# A nanobody against an ArsR-type helix-turn-helix domain

The starting design was a nanobody that rested two loops, CDR2 and CDR3, against an HTH ArsR-type domain-containing protein from Gemmatimonadota. All structures and binding effects described here came from calculation rather than experiment. Residues are numbered sequentially along each chain, without an antibody numbering scheme.

Target sequence: MPNTHLVRAIEPAALARAADIIKLLGHAERLKIVEVLENNAATVTEIQDALDLPQAIVSQHLAKMRGCDIVAARRDGNHVYYRIVEPKVHHILNCIRHCDT

Starting nanobody: QVQLQESGGGLVQAGGSLRLSCAASEHTYRLNVLGWFRQAPGKEREFVAAIRTKSDKTYYADSVKGRFTISRDNAKRTQYLQMSSLKPEDTAVYYCAATGPLLARFPAELFEYWGQGTQVTVSS

Structure prediction before any mutation:
């Protein structure tokens, strides 16, 4: 006897947005960057330090994520801080964090 | 559930040395930062030192740089704070701490696990 599972329909715009987010986050280094940013906005130097990555690599990843509105930059004095602005990133990280398989 | 337990606190004269230890109840591959904080009476808990478990990179508050060294022994599930050239202003309850997330900075509120604290008293 088949079980019927009723799930909410995903709006077409939300589906397209989610596809863009998933495509961009399909990179281990970009996932690590958003993990660093999850609790604190951070500068490129702080992200470099936390992940042990070259500045050029971190900057390229941030530029791609900024272009997709996953992160935003805010200038505060002589420093530029990046923060997550896409709420779905937090959900994706939580899923990864709680996946047993 | 990680439980942390400090040891090695006590009374020491100014200029002396002391080594604090902090044992963890179990390994967890998810701990990315280990740290030490301290709190003097009537003051806020302040950062002392941190070590990243993946890279062993270390970080120190300016007030302790050159005098304190954080280290760890993964096989014993233990982190250490070696304190040298102790001053009366180092008098505080010292707490070991640990957290799973990768952190850009080390504010106390982002640490998930805490020891109960060990008193360090530095006399003149």
């Amino acid at each position: 006897m088949p079980n019927t599972h009723l799930v909410r329909a995903i709006e077409p715009a939300a589906l397209a947005r989610a596809a863009d987010i998933i495509k961009l986050l399909g990179h281990a280094e970009r996932l690590k960057i958003v993990e660093v940013l999850e609790n604190n906005a951070a500068t490129v130097t702080e992200i470099q330090d936390a992940l042990d990555l070259p500045q050029a690599i971190v900057s390229q990843h941030l530029a791609k994520m900024r272009g997709c509105d996953i992160v935003a930059a805010r200038r505060d004095g002589n420093h530029v801080y990046y923060r997550i602005v896409e709420p779905k990133v937090h959900h994706i990280l939580n899923c990864i964090r709680h996946c047993d398989t | 559930q990680v439980q942390l337990q400090e040891s090695g606190g006590g009374l020491v004269q100014a200029g002396g040395s002391l080594r604090l230890s902090c044992a963890a109840s179990e390994h967890t591959y998810r701990l990315n930062v280990l740290g030490w904080f301290r709190q003097a009476p009537g003051k806020e808990r302040e950062f002392v030192a941190a070590i990243r478990t993946k890279s062993d990179k270390t970080y120190y508050a300016d007030s302790v740089k050159g005098r304190f060294t954080i280290s760890r022994d993964n096989a014993k599930r233990t982190q250490y704070l070696q304190m040298s050239s102790l001053k009366p202003e180092d008098t505080a309850v010292y707490y070991c701490a640990a957290t799973g997330p990768l952190l850009a900075r080390f504010p106390a509120e982002l640490f998930e696990y805490w020891g109960q604290g060990t008193q360090v008293t530095v006399s003149s």

In CDR2, Arg52 and Lys57 formed salt bridges with the target's Asp49, and Tyr59 hydrogen-bonded to it. In CDR3, Leu102 lay against the target's helical residues Glu35, Val36 and Leu51, Arg105 reached its Glu46 and Ala41, and Leu110 rested on its Asn39. Each round made swaps in the nanobody and was compared with the working design, the best so far, initially this one.

## CDR3 along the target's helices

Round 1 changed proline 101 to leucine and leucine 103 to glycine. The variant was predicted to bind far more weakly, and no reliable binding arrangement emerged. Both original residues only grazed the target's Asn39, so contacts explain little. Losing proline and adding glycine may have loosened the loop.

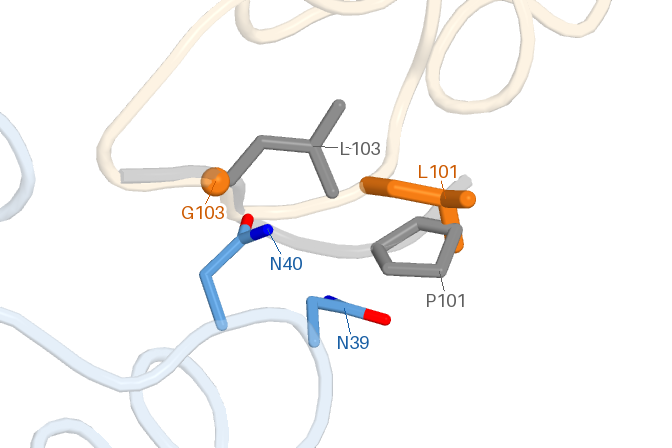
Proline 101 to leucine and leucine 103 to glycine near Asn39 and Asn40, with old side chains gray, new ones orange and target residues blue. The close-ups each come from a single predicted structure, whose polar contacts are dashed; the description keeps to bonds found in a majority of the models.

Round 2 swapped only arginine 105 to alanine, and predicted binding became much weaker. Arginine had formed a salt bridge with the target's Glu46 and a hydrogen bond to its Ala41 backbone. Alanine's methyl group can do neither, which probably explains why the complex could no longer be modelled confidently.

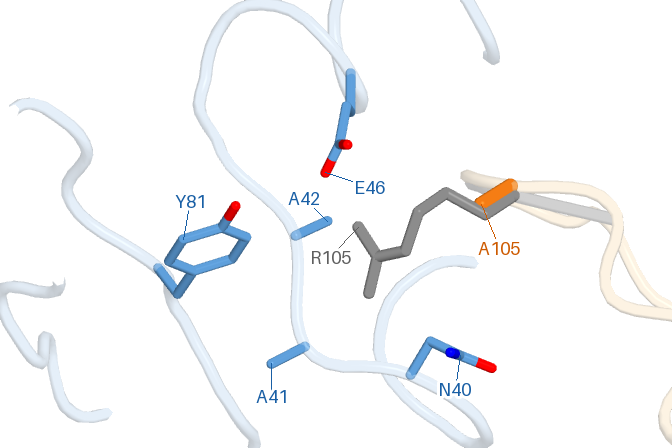
Arginine 105 to alanine near the target's Ala41 and Glu46.

Round 3 combined arginine 52 to alanine, leucine 102 to lysine and alanine 104 to proline. It was predicted to bind much more weakly, with no dependable placement. The swaps removed a partner for the target's Asp49, put charge where leucine had met Val36 and Leu51, and constrained the loop. Any could have contributed.

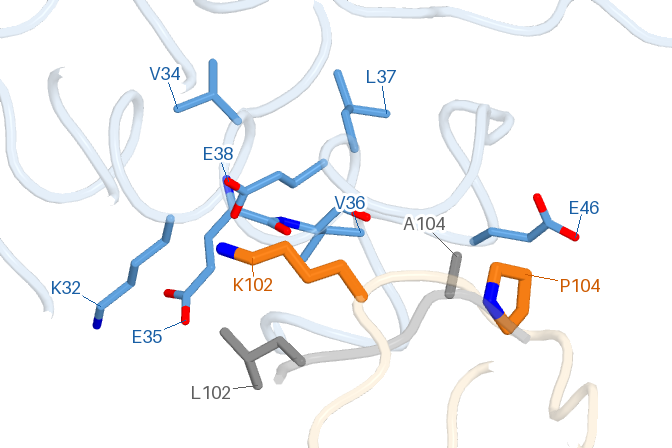
Leucine 102 to lysine and alanine 104 to proline, overlaid on the earlier pose near the target's Glu35, Val36 and Glu46.

## CDR2 and the acidic patch

In round 4, arginine 52 to valine, lysine 57 to threonine and leucine 103 to asparagine gave far weaker predicted binding and an uncertain arrangement. Neither new CDR2 residue could form a salt bridge with the target's Asp49, although the swap at the lightly touching position 103 may also have mattered.

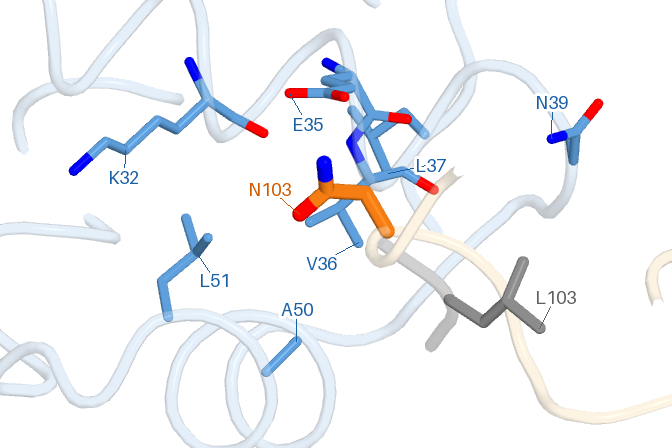
Leucine 103 to asparagine, overlaid on the earlier pose near the target's Asn39 and Ala50.

Round 5 changed arginine 52 to leucine, lysine 57 to histidine and arginine 105 to methionine. Predicted binding weakened sharply, and the model settled on no clear position. These largely uncharged replacements gave up the ionic pairing with both Asp49 and Glu46 on the target, so the cost could not be assigned to one site.

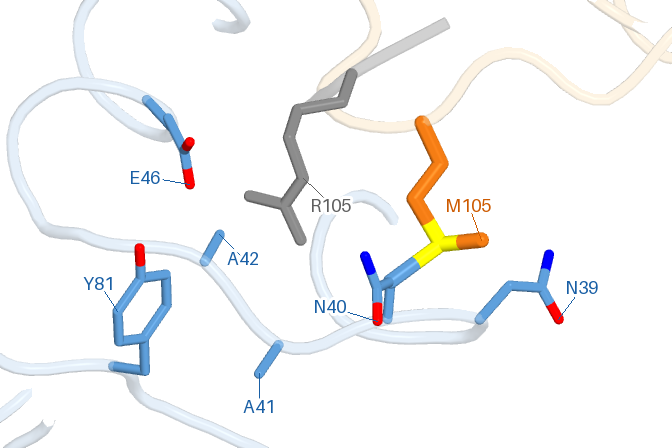
Arginine 105 to methionine near the target's Ala41 and Glu46.

With lysine 57 to leucine and tyrosine 59 to phenylalanine, round 6 was predicted to bind far more weakly. No convincing complex was found. The swaps removed an amine and a hydroxyl that had bonded to the target's Asp49, and a carboxylate is poorly served by hydrocarbon neighbours.

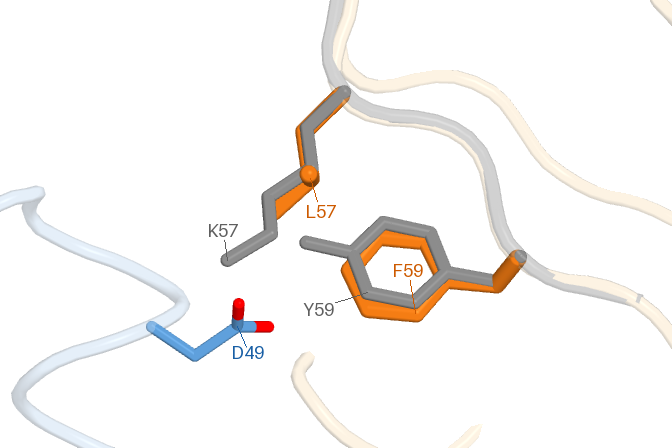
Lysine 57 to leucine and tyrosine 59 to phenylalanine, overlaid on the earlier pose at the target's Asp49.

## The Leu51 surface and its surroundings

Round 7 swapped leucine 102 to phenylalanine and leucine 103 to valine. The pair was predicted to bind more tightly and became the working design. Phe102 kept the contact with the target's Leu51, reached Lys32 and made a backbone hydrogen bond to Glu35, while Val103 only brushed Val36 and Ala50. A broad ring plausibly suited the leucine and the hydrocarbon stem of the lysine, though neither swap was tested alone. The nanobody's Lys54 also came near the target's like-charged Lys32.

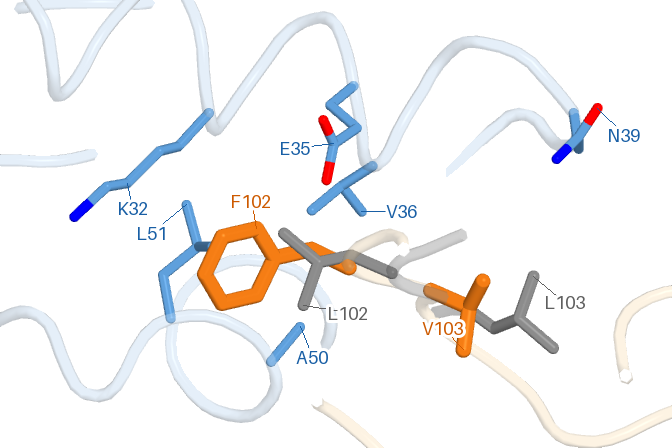
Leucine 102 to phenylalanine and leucine 103 to valine near the target's Lys32, Glu35, Val36 and Leu51.

Round 8 tried arginine 52 to isoleucine, phenylalanine 102 to tyrosine and arginine 105 to serine. Predicted binding fell steeply, leaving no trustworthy arrangement. Both arginines' salt bridges, to the target's Asp49 and Glu46, were forfeited, which obscured any effect of the hydroxyl added at 102.

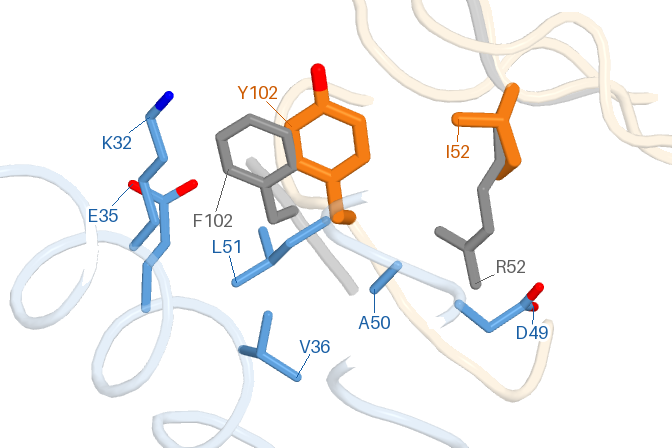
Arginine 52 to isoleucine and phenylalanine 102 to tyrosine, overlaid on the earlier pose near the target's Asp49 and Leu51.

Arginine 105 to tyrosine and leucine 110 to isoleucine followed in round 9, which was predicted to bind much more weakly and could not be placed reliably. Tyrosine can donate a hydrogen bond but offers the target's Glu46 no positive charge. Isoleucine's different branching may also have disturbed the contact with its Asn39.

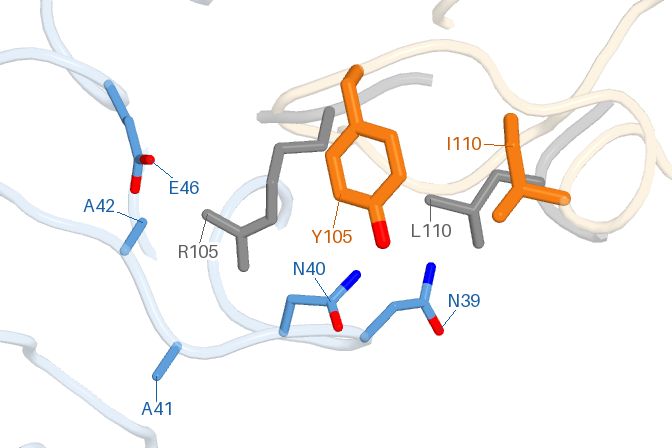
Arginine 105 to tyrosine and leucine 110 to isoleucine near the target's Asn39, Ala41 and Glu46.

Round 10 combined arginine 52 to histidine, lysine 57 to glutamate and alanine 104 to tyrosine. Binding was predicted to be far weaker, with the geometry unresolved. Glutamate would be expected to repel the target's Asp49, and tyrosine may have been too bulky where alanine had skimmed Val36, Ala42 and Glu46.

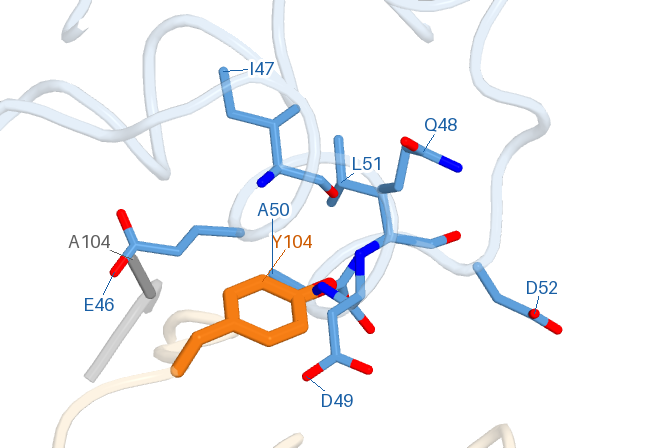
Alanine 104 to tyrosine, overlaid on the earlier pose near the target's Glu46 and Ala50.

Round 11 changed tyrosine 29 to aspartate, lysine 54 to glycine and proline 101 to lysine. This variant was predicted to bind more tightly, and all three swaps were carried forward. Position 29 made no lasting contact before or after. Lys101 only grazed the target's Glu35, where proline had packed, and Phe102 now packed there. Gly54 gave up most contact with the target's Asp52 but removed the positive charge near its Lys32. That relief is a plausible, unisolated explanation.

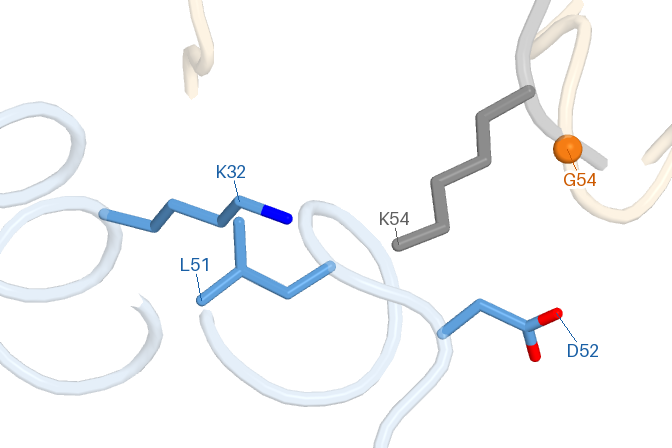
Lysine 54 to glycine near the target's Lys32 and Asp52.

## Side chains facing Asp49, Leu51 and Glu46

Round 12, tyrosine 59 to aspartate, was predicted to bind more weakly. Tyrosine had by then touched the target's Asp49 only lightly, but aspartate made no stable contact, and Phe102 lost its packing against the target's Glu35. A short, negative side chain was probably a poor neighbour for another carboxylate.

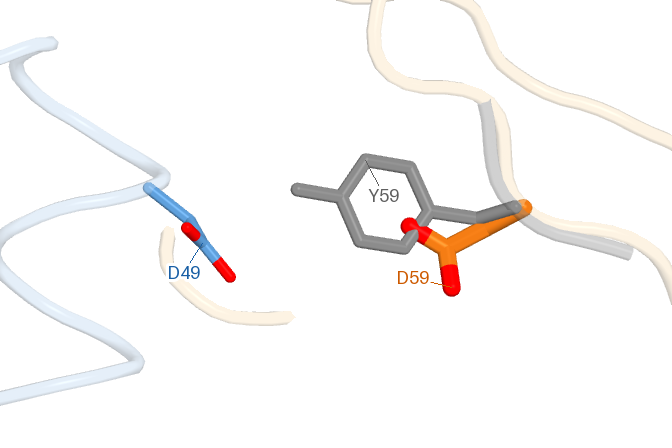
Tyrosine 59 to aspartate near the target's Asp49.

Round 13 brought phenylalanine 102 to leucine, alanine 104 to proline and arginine 105 to valine. Predicted binding was weaker. Leu102 lost the target's Lys32, and its backbone hydrogen bond moved from Glu35 to Asn39. Pro104 nestled against Val36, Asn40, Ala42 and Glu46, while Val105 met only Asn40. The added packing apparently did not repay the loss of the ring and of arginine's polar bonds.

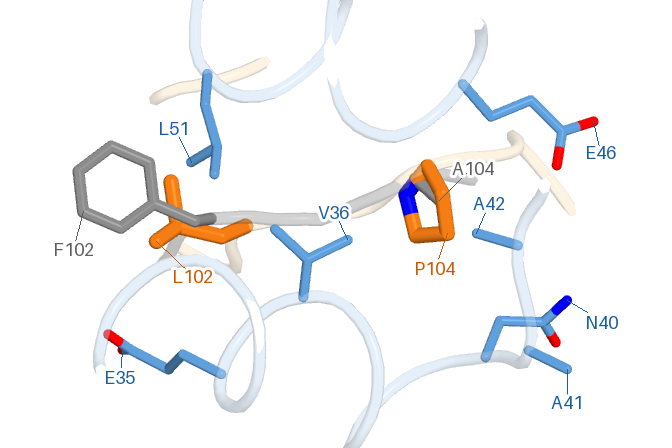
Phenylalanine 102 to leucine and alanine 104 to proline near the target's Val36, Glu46 and Leu51.

In round 14, phenylalanine 102 to tyrosine left predicted binding essentially unchanged. Tyrosine covered the same target residues, Lys32, Glu35 and Leu51, and kept the backbone bond to Glu35. Its hydroxyl found no new partner, and the working design retained phenylalanine.

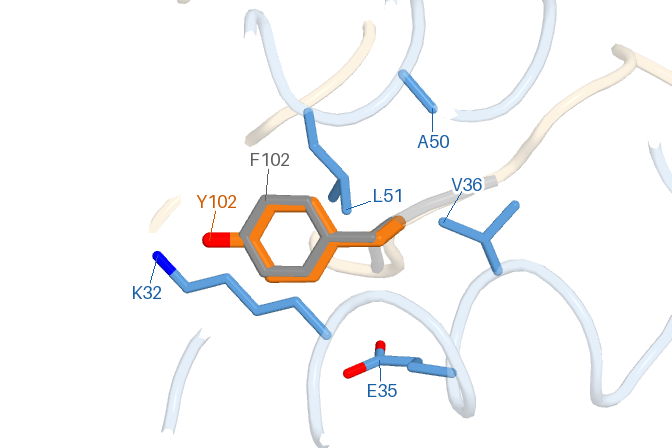
Phenylalanine 102 to tyrosine near the target's Lys32, Glu35 and Leu51.

Round 15 swapped arginine 52 to tyrosine, which was predicted to bind more tightly and joined the working design. Arginine had by then been hydrogen-bonding to the target's Asp49 backbone, without a salt bridge. Tyrosine kept the packing against Asp49 and Ala50, while the nanobody's Ser55 took up the backbone bond and contacted Asp49 and Asp52. The gain came even though Lys57 lost its salt bridge, suggesting that fit mattered more than charge here.

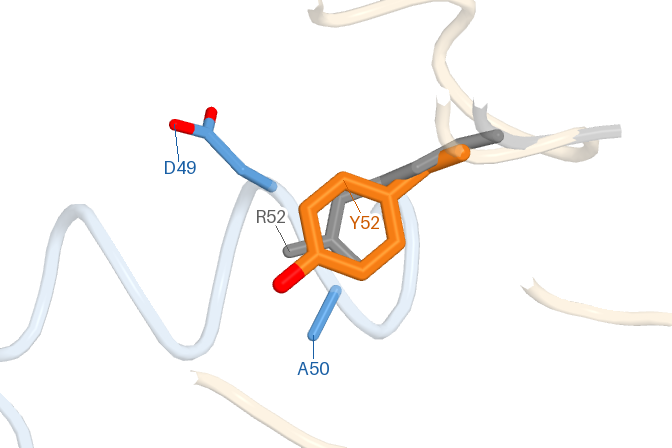
Arginine 52 to tyrosine near the target's Asp49 and Ala50.

Round 16 combined lysine 57 to arginine, tyrosine 59 to asparagine and phenylalanine 102 to tryptophan, and was predicted to bind far more weakly. Arg57 formed a salt bridge with the target's Asp49, but Asn59 and Ser55 made no hydrogen bonds to that residue. Trp102 kept the ring's packing partners, yet traded backbone bonds with the target's Glu35 and Val36 for one with Asn39. Both loops may have shifted out of their preferred seats.

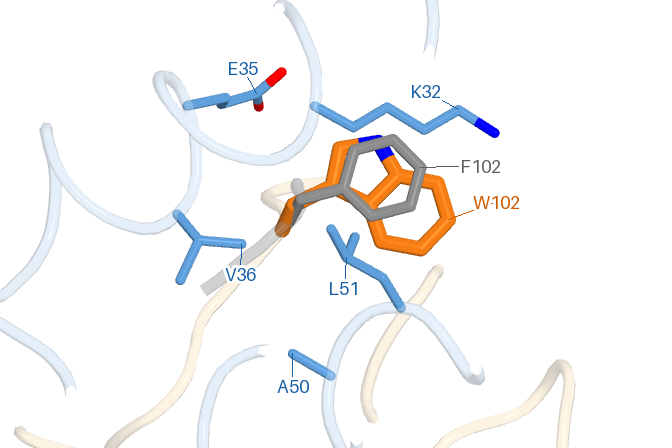
Phenylalanine 102 to tryptophan near the target's Lys32, Glu35, Val36 and Leu51.

Tyrosine 59 to histidine and phenylalanine 102 to leucine, in round 17, gave much weaker predicted binding. His59 kept the hydrogen bond to the target's Asp49 and Lys57 regained its salt bridge, but Ser55 lost its hold there. Leu102 met Val36 instead of Lys32, and its backbone bonded to Asn39 instead of Glu35 and Val36. Again, a restored salt bridge seemed unable to offset altered backbone bonding.

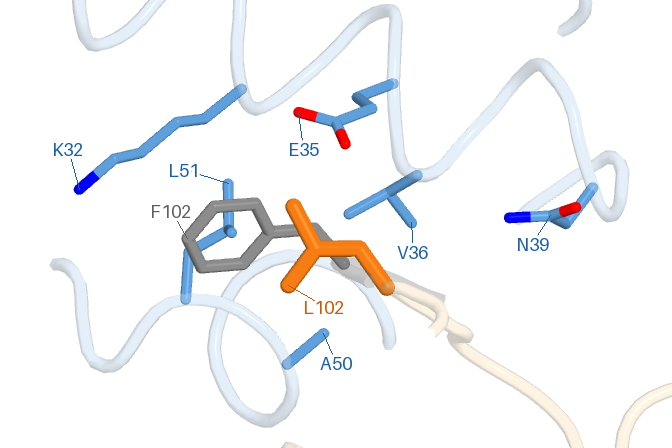
Phenylalanine 102 to leucine near the target's Lys32, Val36, Asn39 and Leu51.

Round 18 changed arginine 105 to leucine alone. It was predicted to bind far more weakly, and no credible arrangement remained. Arginine had packed against the target's Asn40 while bonding to Ala41 and Glu46. Leucine failed as alanine had, suggesting that hydrocarbon bulk could not replace the long reach and charged tip.

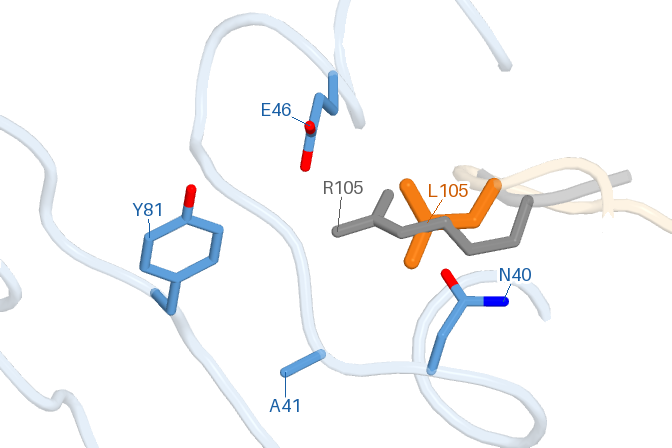
Arginine 105 to leucine near the target's Asn40, Ala41 and Glu46.

## What the target asks of a binder

The best design came from round 15 and carried Asp29, Tyr52, Gly54, Lys101, Phe102 and Val103. It was predicted to bind far more tightly than the start, with moderate confidence in the modelled interface.

Final nanobody: QVQLQESGGGLVQAGGSLRLSCAASEHTDRLNVLGWFRQAPGKEREFVAAIYTGSDKTYYADSVKGRFTISRDNAKRTQYLQMSSLKPEDTAVYYCAATGKFVARFPAELFEYWGQGTQVTVSS

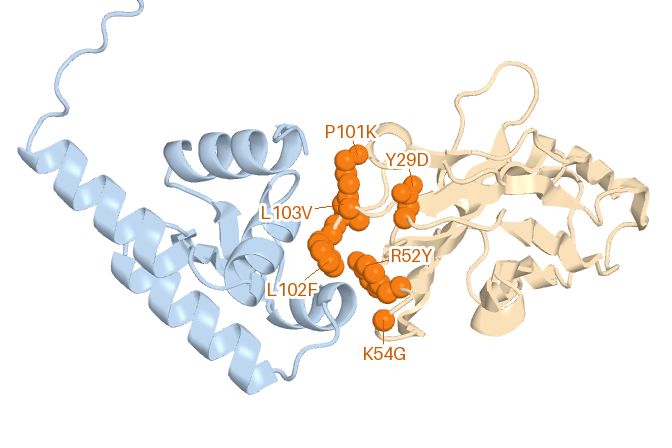
The final complex, with the target pale blue, the nanobody pale orange and side chains that differ from the start as orange spheres.

The predictions favored arginine at nanobody position 105, bridging the target's Glu46 and Ala41 backbone; every variant without it fared worse. At 102, they favored phenylalanine or tyrosine over the target's Lys32, Glu35 and Leu51, with the loop backbone bonded to Glu35. Leucine and tryptophan there accompanied weaker predicted binding, though always alongside other swaps.

Around the target's Asp49, the predictions favored Tyr52 for packing, Ser55 and Tyr59 for hydrogen bonds, and keeping Lys57. They argued against acidic side chains facing Asp49, against stripping away its polar partners and, more tentatively, against positive charge near the target's Lys32, where the nanobody's Arg30 still lay.